User: My target is a BLUF domain-containing protein from Brevundimonas, possibly just one domain of it, and my binder is a 117-residue nanobody.

Target sequence: MSEICQIAYLSRATTPMDHLLNIAEILAVSQRNNWRDGITGALVYADGRFFQAVEGRPESVDRLMARVGGDPRHADVEVVLRRPVAERGFPDWSMAAPRITPEAEPLMREAVETATKDPEKAVGLLRRLTEVDAIHT

Starting nanobody: QVQLVESGGGLVQAGDSLRLSCAASGRTDSILMMGWFRQAPGKERERVASISLRRGITDYADSVKGRFTISRDNAKRTLYLQMNTLKPEDTAVYYCAVLDRDGIDYWGQGTQVTVSS

This is the structural model for those sequences.
Amino acid sequence: MSEICQIAYLSRATTPMDHLLNIAEILAVSQRNNWRDGITGALVYADGRFFQAVEGRPESVDRLMARVGGDPRHADVEVVLRRPVAERGFPDWSMAAPRITPEAEPLMREAVETATKDPEKAVGLLRRLTEVDAIHT
Amino acid sequence: QVQLVESGGGLVQAGDSLRLSCAASGRTDSILMMGWFRQAPGKERERVASISLRRGITDYADSVKGRFTISRDNAKRTLYLQMNTLKPEDTAVYYCAVLDRDGIDYWGQGTQVTVSS
Repeated sequence: MSEICQIAYLSRATTPMDHLLNIAEILAVSQRNNWRDGITGALVYADGRFFQAVEGRPESVDRLMARVGGDPRHADVEVVLRRPVAERGFPDWSMAAPRITPEAEPLMREAVETATKDPEKAVGLLRRLTEVDAIHT
Repeated sequence: QVQLVESGGGLVQAGDSLRLSCAASGRTDSILMMGWFRQAPGKERERVASISLRRGITDYADSVKGRFTISRDNAKRTLYLQMNTLKPEDTAVYYCAVLDRDGIDYWGQGTQVTVSS
């Protein structure tokens, strides 16, 4: 059985994220790269910051974090959690981005605001957001 | 350890429909997600649609939302892509792909879809 590593991190957006096109472009690149690298995960955006959780083989997530550190679209990258997990927390998504709705915004903001103090709670909020946003087939 | 066999590609006119199929065999009990990708000449391969095996969560590229539908038949381990209202911009080689829980990806050989004006 392969070990799965989960990493959660904060970053600051370097351009305004005031329209859906910017988020869609970021997601398209992440979803393509993550499938190739066997990575699953999710992100949320609130108040100029991203909070993301990613998971996969340790070498794959470590390489991802090196690339994130060099990406000009992110600044002030702060890893708040790195842990082994027995099962993936986001097994349905190569990268989920829950829709920004009035109902979801408070939880997104809470996840970003609590990430440093209680990163496991913040990941739990992110999982909850991906479950609420899911579209039934 | 997962084998993928695609079918259903072809030459069609703009506005037509096509249905792609992908039969999965081998060690299919560890699959997390199945999906369709496409690659047009001179372009990077892009995700078209995906479906998770655990909860059946679907996700689509913006360029195909409302026109394409991904689905699967659990009994036969078959993945489908229903493509409606096809446009010349949809012309590409379409690949079936699988991601397993260990992070290993498997790919089919690809099937050509050509949409003429």

Where on the target does it sit?

Advisor: It covers a helical stretch around target W35 and neighbouring loops that include R88 and P91 through S94. Binder M33, F37, S50, A97 and L99 gather around that tryptophan, while R54 and R55 in CDR2 form salt bridges with target D92. Numbering runs sequentially along each chain, without an antibody scheme. All structures and outcomes here are computed, so experiments might show something different.

User: Call the best design so far the template, beginning with this one. Is it true that I to V at position 104 makes it bind more poorly?

Advisor: Yes, predicted binding is far poorer. Binder I104, in CDR3, has no stable contact with the target, yet with valine, just one carbon smaller, the nanobody cannot be placed reliably. The contacts do not explain the loss.

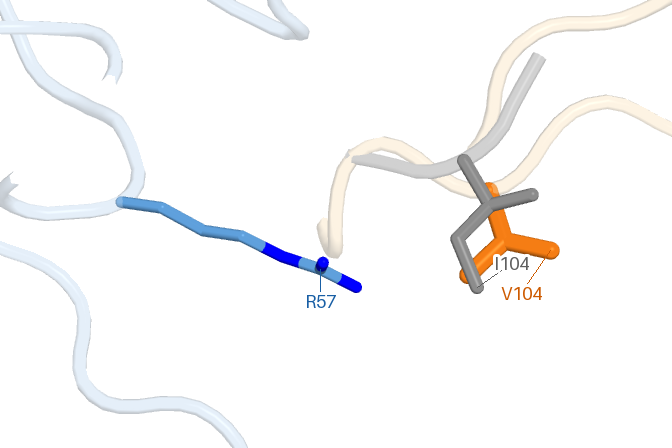
I to V at binder position 104 is shown with target R57, with the old side chain in gray, the new one in orange and the target in blue. Here and below, any dashes link polar atoms that lie close in one sampled model; only those that persist from model to model count as bonds in the text.

User: Does M to H at position 34 strengthen the binder's hold?

Advisor: No, modelled binding stays roughly where it was. This CDR1 methionine only grazes target W35, and histidine does the same. Such a marginal contact may be why a more polar side chain makes little difference. The template keeps M34.

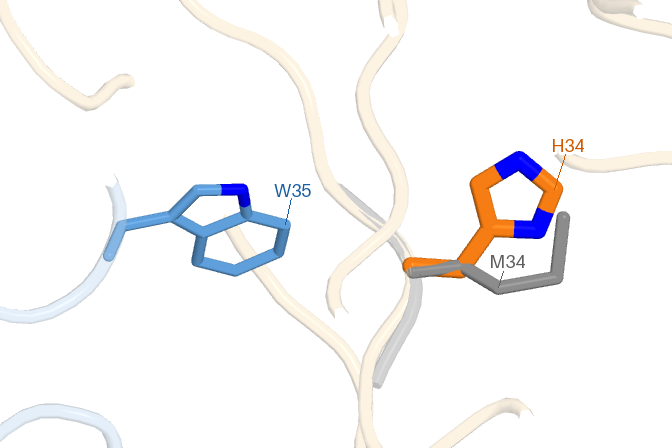
M to H at binder position 34 is shown with target W35.

User: Would swapping the template for the design with D to W at position 105 be an improvement?

Advisor: No, it is a large predicted setback. Binder D105, in CDR3, lightly brushes target W35 and R36, and with tryptophan no dependable binding arrangement emerges. A bulky ring may not fit beside this part of the helix.

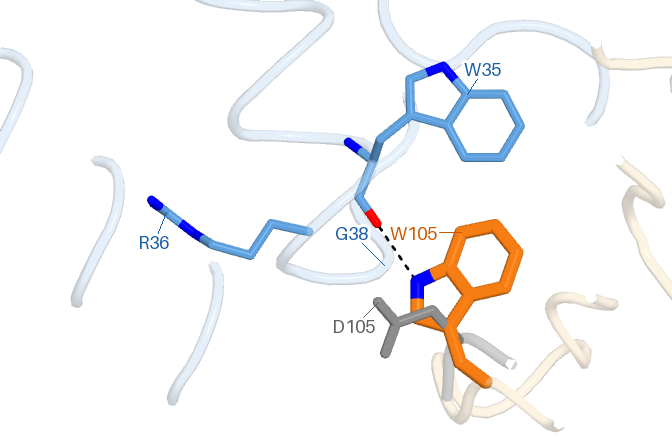
D to W at binder position 105 is shown with target W35, R36 and G38.

User: What do I to V at position 57 and A to H at position 97 together do to affinity?

Advisor: They sharply reduce predicted affinity. Binder I57 rests against target D92, W93 and A134, and binder A97 against target W35. With both replaced, the docking becomes uncertain. Valine may cover too little surface, or histidine may crowd the tryptophan, but this pair cannot separate those effects.

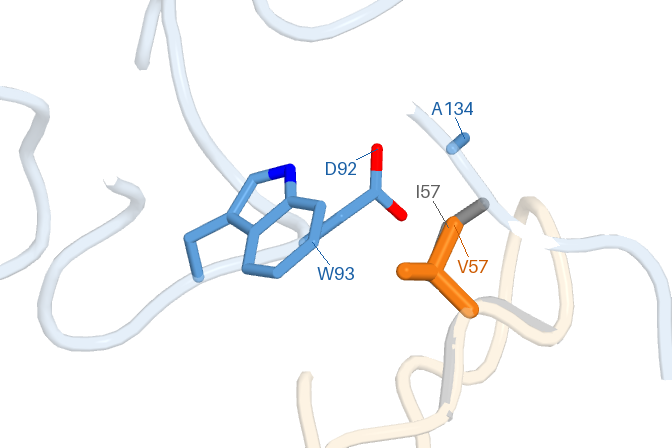
I to V at binder position 57 is overlaid on the template's pose, with target D92, W93 and A134.

User: Where does R to Y at position 54 land relative to the template?

Advisor: Far below it in predicted binding. Binder R54 lies against target P91 and pairs its charge with target D92. Tyrosine puts a rigid, neutral ring in place of a flexible, charged chain, and the complex has no convincing geometry. This design alone cannot tell us whether shape or charge is responsible.

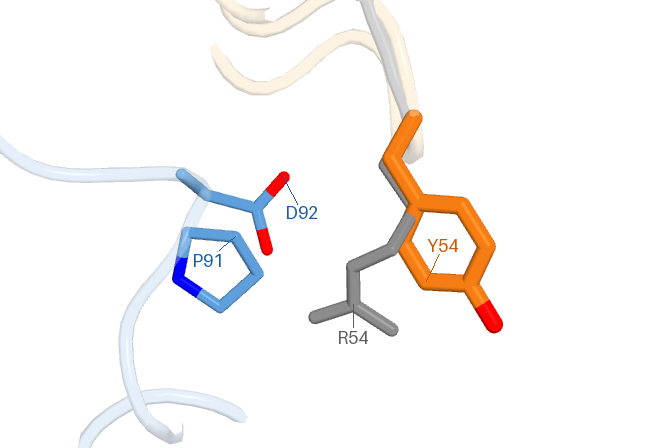
R to Y at binder position 54 is overlaid on the template's pose, with target P91 and D92.

User: Tell me whether A to P at position 97 with L to W at position 99 leaves binding better or worse.

Advisor: Much worse, by prediction. Both CDR3 residues sit against target W35, and binder L99 also meets target G38. After the replacements, the nanobody has no clear placement. Proline could distort the backbone and tryptophan could overfill the space, though neither is tested alone.

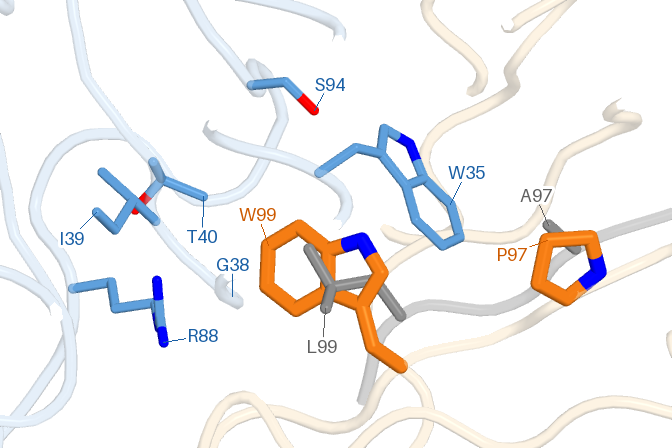
A to P at binder position 97 and L to W at position 99 are shown with target residues including W35, G38 and S94.

User: A colleague thinks R to S at position 101 gives poorer binding than the template. Is that so?

Advisor: Yes, the computed binding is far weaker. Binder R101 hydrogen-bonds to target R88 through its backbone, and the serine design yields no trustworthy complex. Serine has the same backbone groups, so that bond alone does not account for the result.

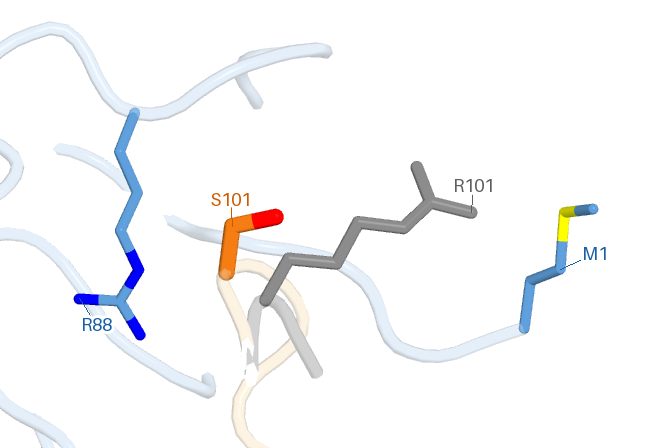
R to S at binder position 101 is shown with target M1 and R88.

User: Do M to L at position 34 and D to N at position 105 strengthen the hold?

Advisor: Yes, they strengthen predicted binding, and this design becomes the template. Binder L34 skims target W35 much as methionine did. Binder N105, however, turns a faint contact into hydrogen bonds with the backbone of target W35 and R36, and with W35 itself. Asparagine's amide can donate hydrogen bonds, which a charged aspartate cannot. That plausibly helps, although the leucine may contribute too.

Elsewhere, binder R54 and R55 gain salt bridges to target E131. R55 also bonds to the E131 backbone and gives up its bridge to target D92.

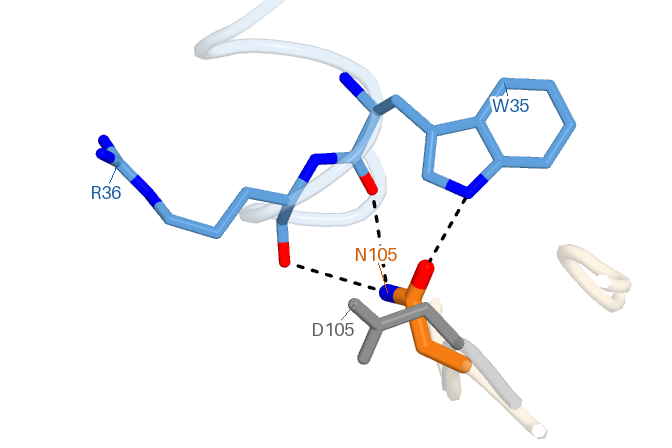
D to N at binder position 105 is shown with target W35 and R36.

User: Would S to G at position 52 with R to D at position 54 improve on this new template?

Advisor: No, it is predicted to be a lateral change, so the template stays. Binder S52 hydrogen-bonds to target D92, which glycine hardly reaches. Binder R54 bridges to target D92 and E131, whereas aspartate puts a like charge near D92. That looks unfavorable, but binder R55 regains its bridge to D92 while losing other contacts, which may compensate. Positive charge at position 54 thus appears dispensable in this setting.

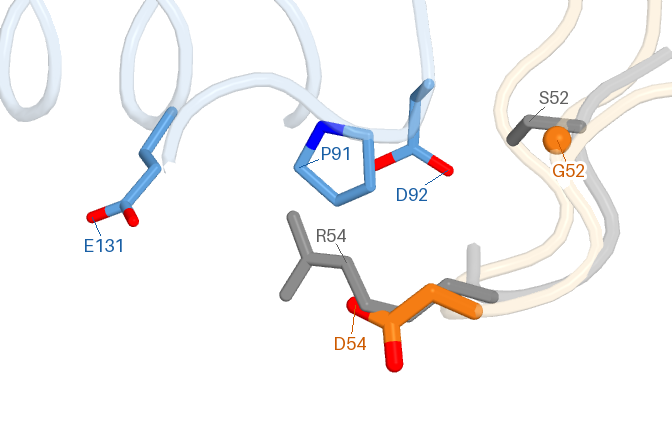
S to G at binder position 52 and R to D at position 54 are shown with target P91, D92 and E131.

User: What happens to affinity with A to S at position 97 and L to S at position 99?

Advisor: It is expected to fall. Both serines still touch target W35, and binder S97 adds a hydrogen bond to it. However, binder N105 loses its own bond to that tryptophan, and position 99 no longer reaches target G38. The new polar contact seems not to repay those losses.

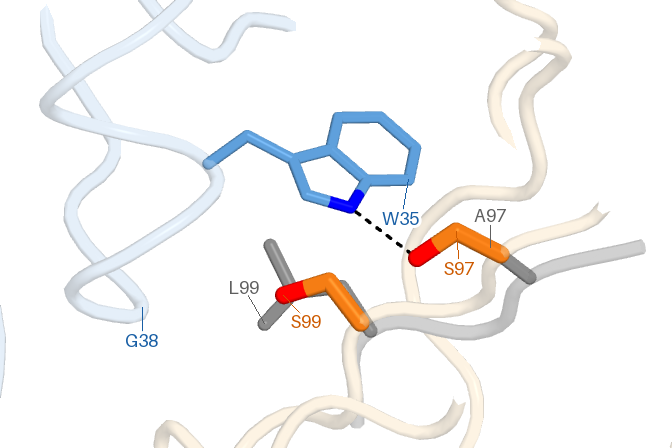
A to S at binder position 97 and L to S at position 99 are shown with target W35 and G38.

User: Where does the design with R to H at position 55 and N to F at position 105 land?

Advisor: Far below the template in modelled binding. Binder R55 engages target D92 and E131, and binder N105 bonds to target W35 and R36. With both replaced, no reliable arrangement appears. Histidine is shorter than arginine and mostly neutral, and phenylalanine's ring cannot supply the amide's hydrogen bonds, so either could be responsible.

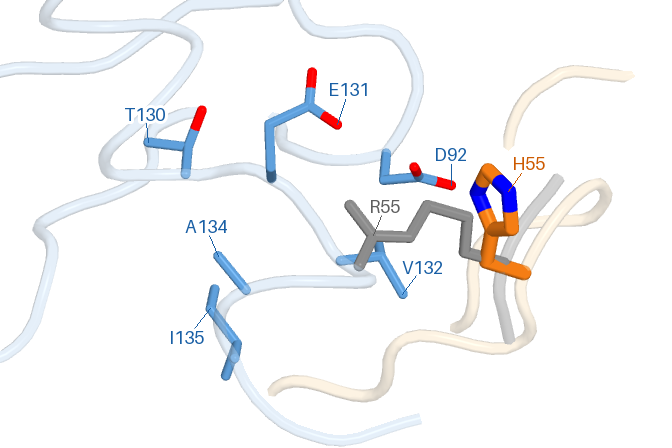
R to H at binder position 55 is shown with target residues including D92, E131 and A134.

User: Tell me whether L to V at position 99 binds better or worse than the template.

Advisor: Worse, according to the prediction. Valine keeps the contact with target W35 but falls short of target G38, and binder S50 also loses its contact with W35. Since valine is still hydrophobic, this single replacement suggests that leucine's reach and shape matter.

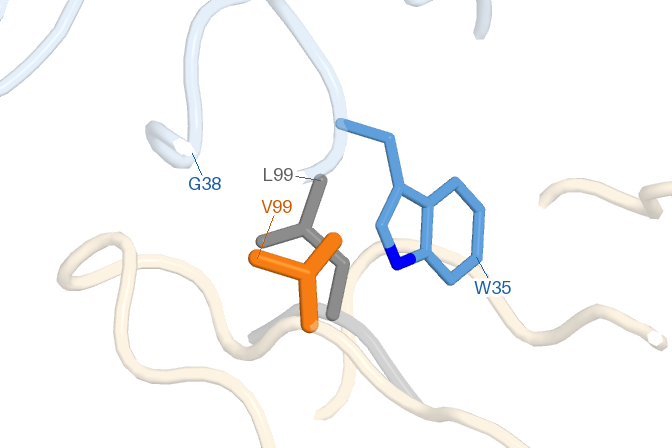
L to V at binder position 99 is shown with target W35 and G38.

User: Is it true that L to H at position 32 with R to K at position 54 binds more poorly?

Advisor: Yes, far more poorly in the prediction. Binder L32 nestles against target R88 and P91, which histidine only brushes. Binder K54 keeps the positive charge but holds none of arginine's contacts. Binder R55 recovers a salt bridge to target D92, yet loses its packing there and its hydrogen bonds with D92 and E131. Since the design with aspartate at 54 holds level, the loss at position 32 may matter, but it is not isolated.

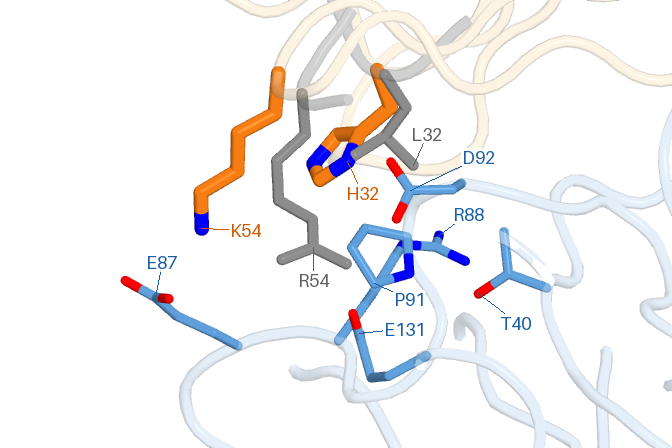
L to H at binder position 32 and R to K at position 54 are shown with target residues including R88, P91, D92 and E131.

User: Do L to R at position 34 and G to S at position 35 tighten the binder's grip?

Advisor: No, computed binding gets much weaker. Arginine, like leucine, makes only glancing contact with target W35, while serine presses on that tryptophan more than the binder's glycine does. Meanwhile binder S50 loses contact with it, and binder N105 loses its bond to the target R36 backbone. Added bulk or charge may disturb the fit around the helix.

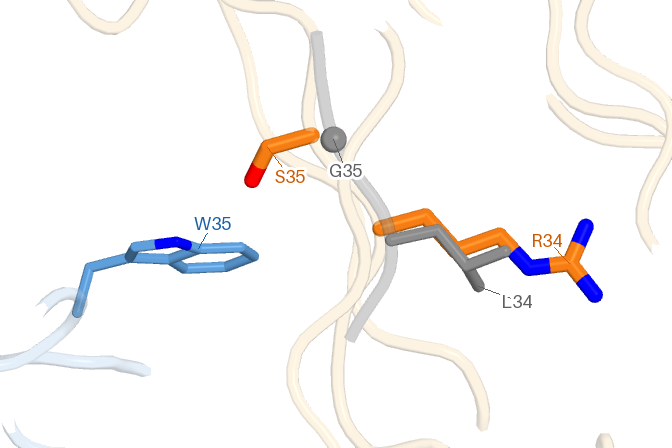
L to R at binder position 34 and G to S at position 35 are shown with target W35.

User: Would trading the template for the design with G to P at position 103 improve our hit?

Advisor: Yes, it is a predicted improvement and becomes the template. Binder G103 only skirts target G38, R57 and R88, whereas proline settles against target D37 and R57. Its ring adds contact surface and may steady CDR3.

Other contacts shift as well. Binder E44 now lies against target R32, binder L99 reaches target S94, and binder R55 trades its backbone bond to target D92 for a salt bridge. Binder R47 loses its hydrogen bond to target Q31, and binder R54 its bridge to target E131.

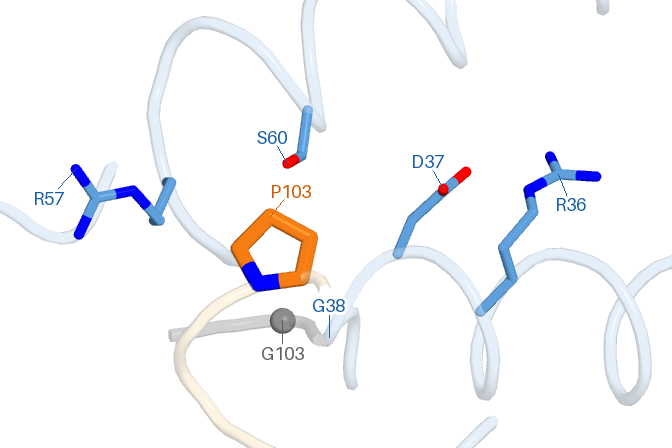
G to P at binder position 103 is shown with target residues including D37, G38 and R57, with the old binder overlaid on the new pose.

User: What does M to W at position 33 do to affinity?

Advisor: It greatly reduces predicted affinity. Binder M33 fits among target W35, D92, W93 and S94, and with tryptophan the nanobody finds no well-defined placement. A flexible methionine can probably follow a contour that a broad, rigid ring cannot.

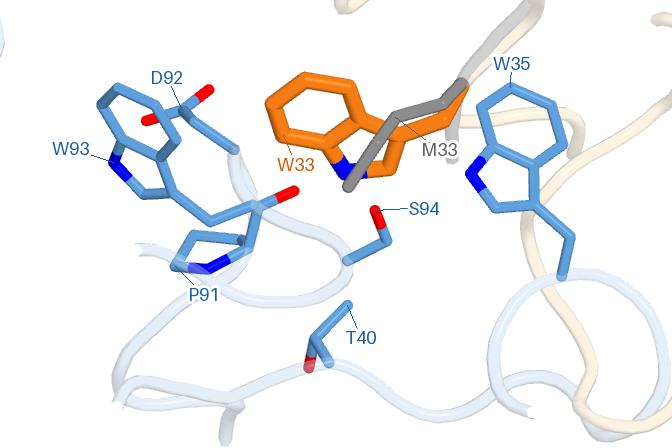
M to W at binder position 33 is overlaid on the template's pose, with target residues including W35, D92, W93 and S94.

User: Which design is best overall?

Advisor: The one carrying M to L at position 34, G to P at position 103 and D to N at position 105. Its predicted binding is far better than the starting nanobody's, with moderate confidence in the modelled interface.

Final sequence: QVQLVESGGGLVQAGDSLRLSCAASGRTDSILMLGWFRQAPGKERERVASISLRRGITDYADSVKGRFTISRDNAKRTLYLQMNTLKPEDTAVYYCAVLDRDPINYWGQGTQVTVSS

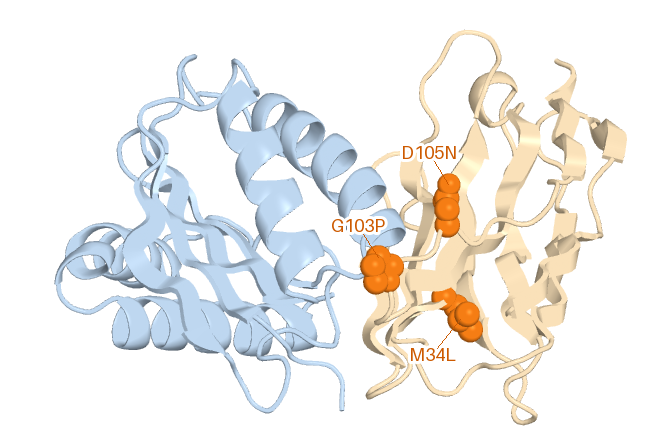
The whole final complex is shown with the target in pale blue, the binder in pale orange and the side chains that differ from the start as orange spheres.

User: What does this target want from a binder?

Advisor: The predictions favor a snug, largely nonpolar enclosure for target W35, built from the binder's flexible M33, aromatic F37, small S50 and A97, and the full reach of L99. They also favor leucine at binder position 32 against target R88, and proline at 103 against target D37 and R57. Asparagine is the preferred choice at 105, although its gain comes paired with L34 and its hydrogen bonds are not among the final design's main contacts.

Around the acidic target residues D92 and E131, the favored binder uses S52 as a hydrogen-bond partner and R54 and R55 for salt bridges, with I57 covering target W93. Charge alone is a poor guide at position 54.

The predictions argue against large aromatics at binder positions 33, 54 and 105, shorter side chains at 99, and probably extra bulk at 97 or 99. They also favor keeping R101 and I104, where replacements are costly for reasons the contacts do not reveal.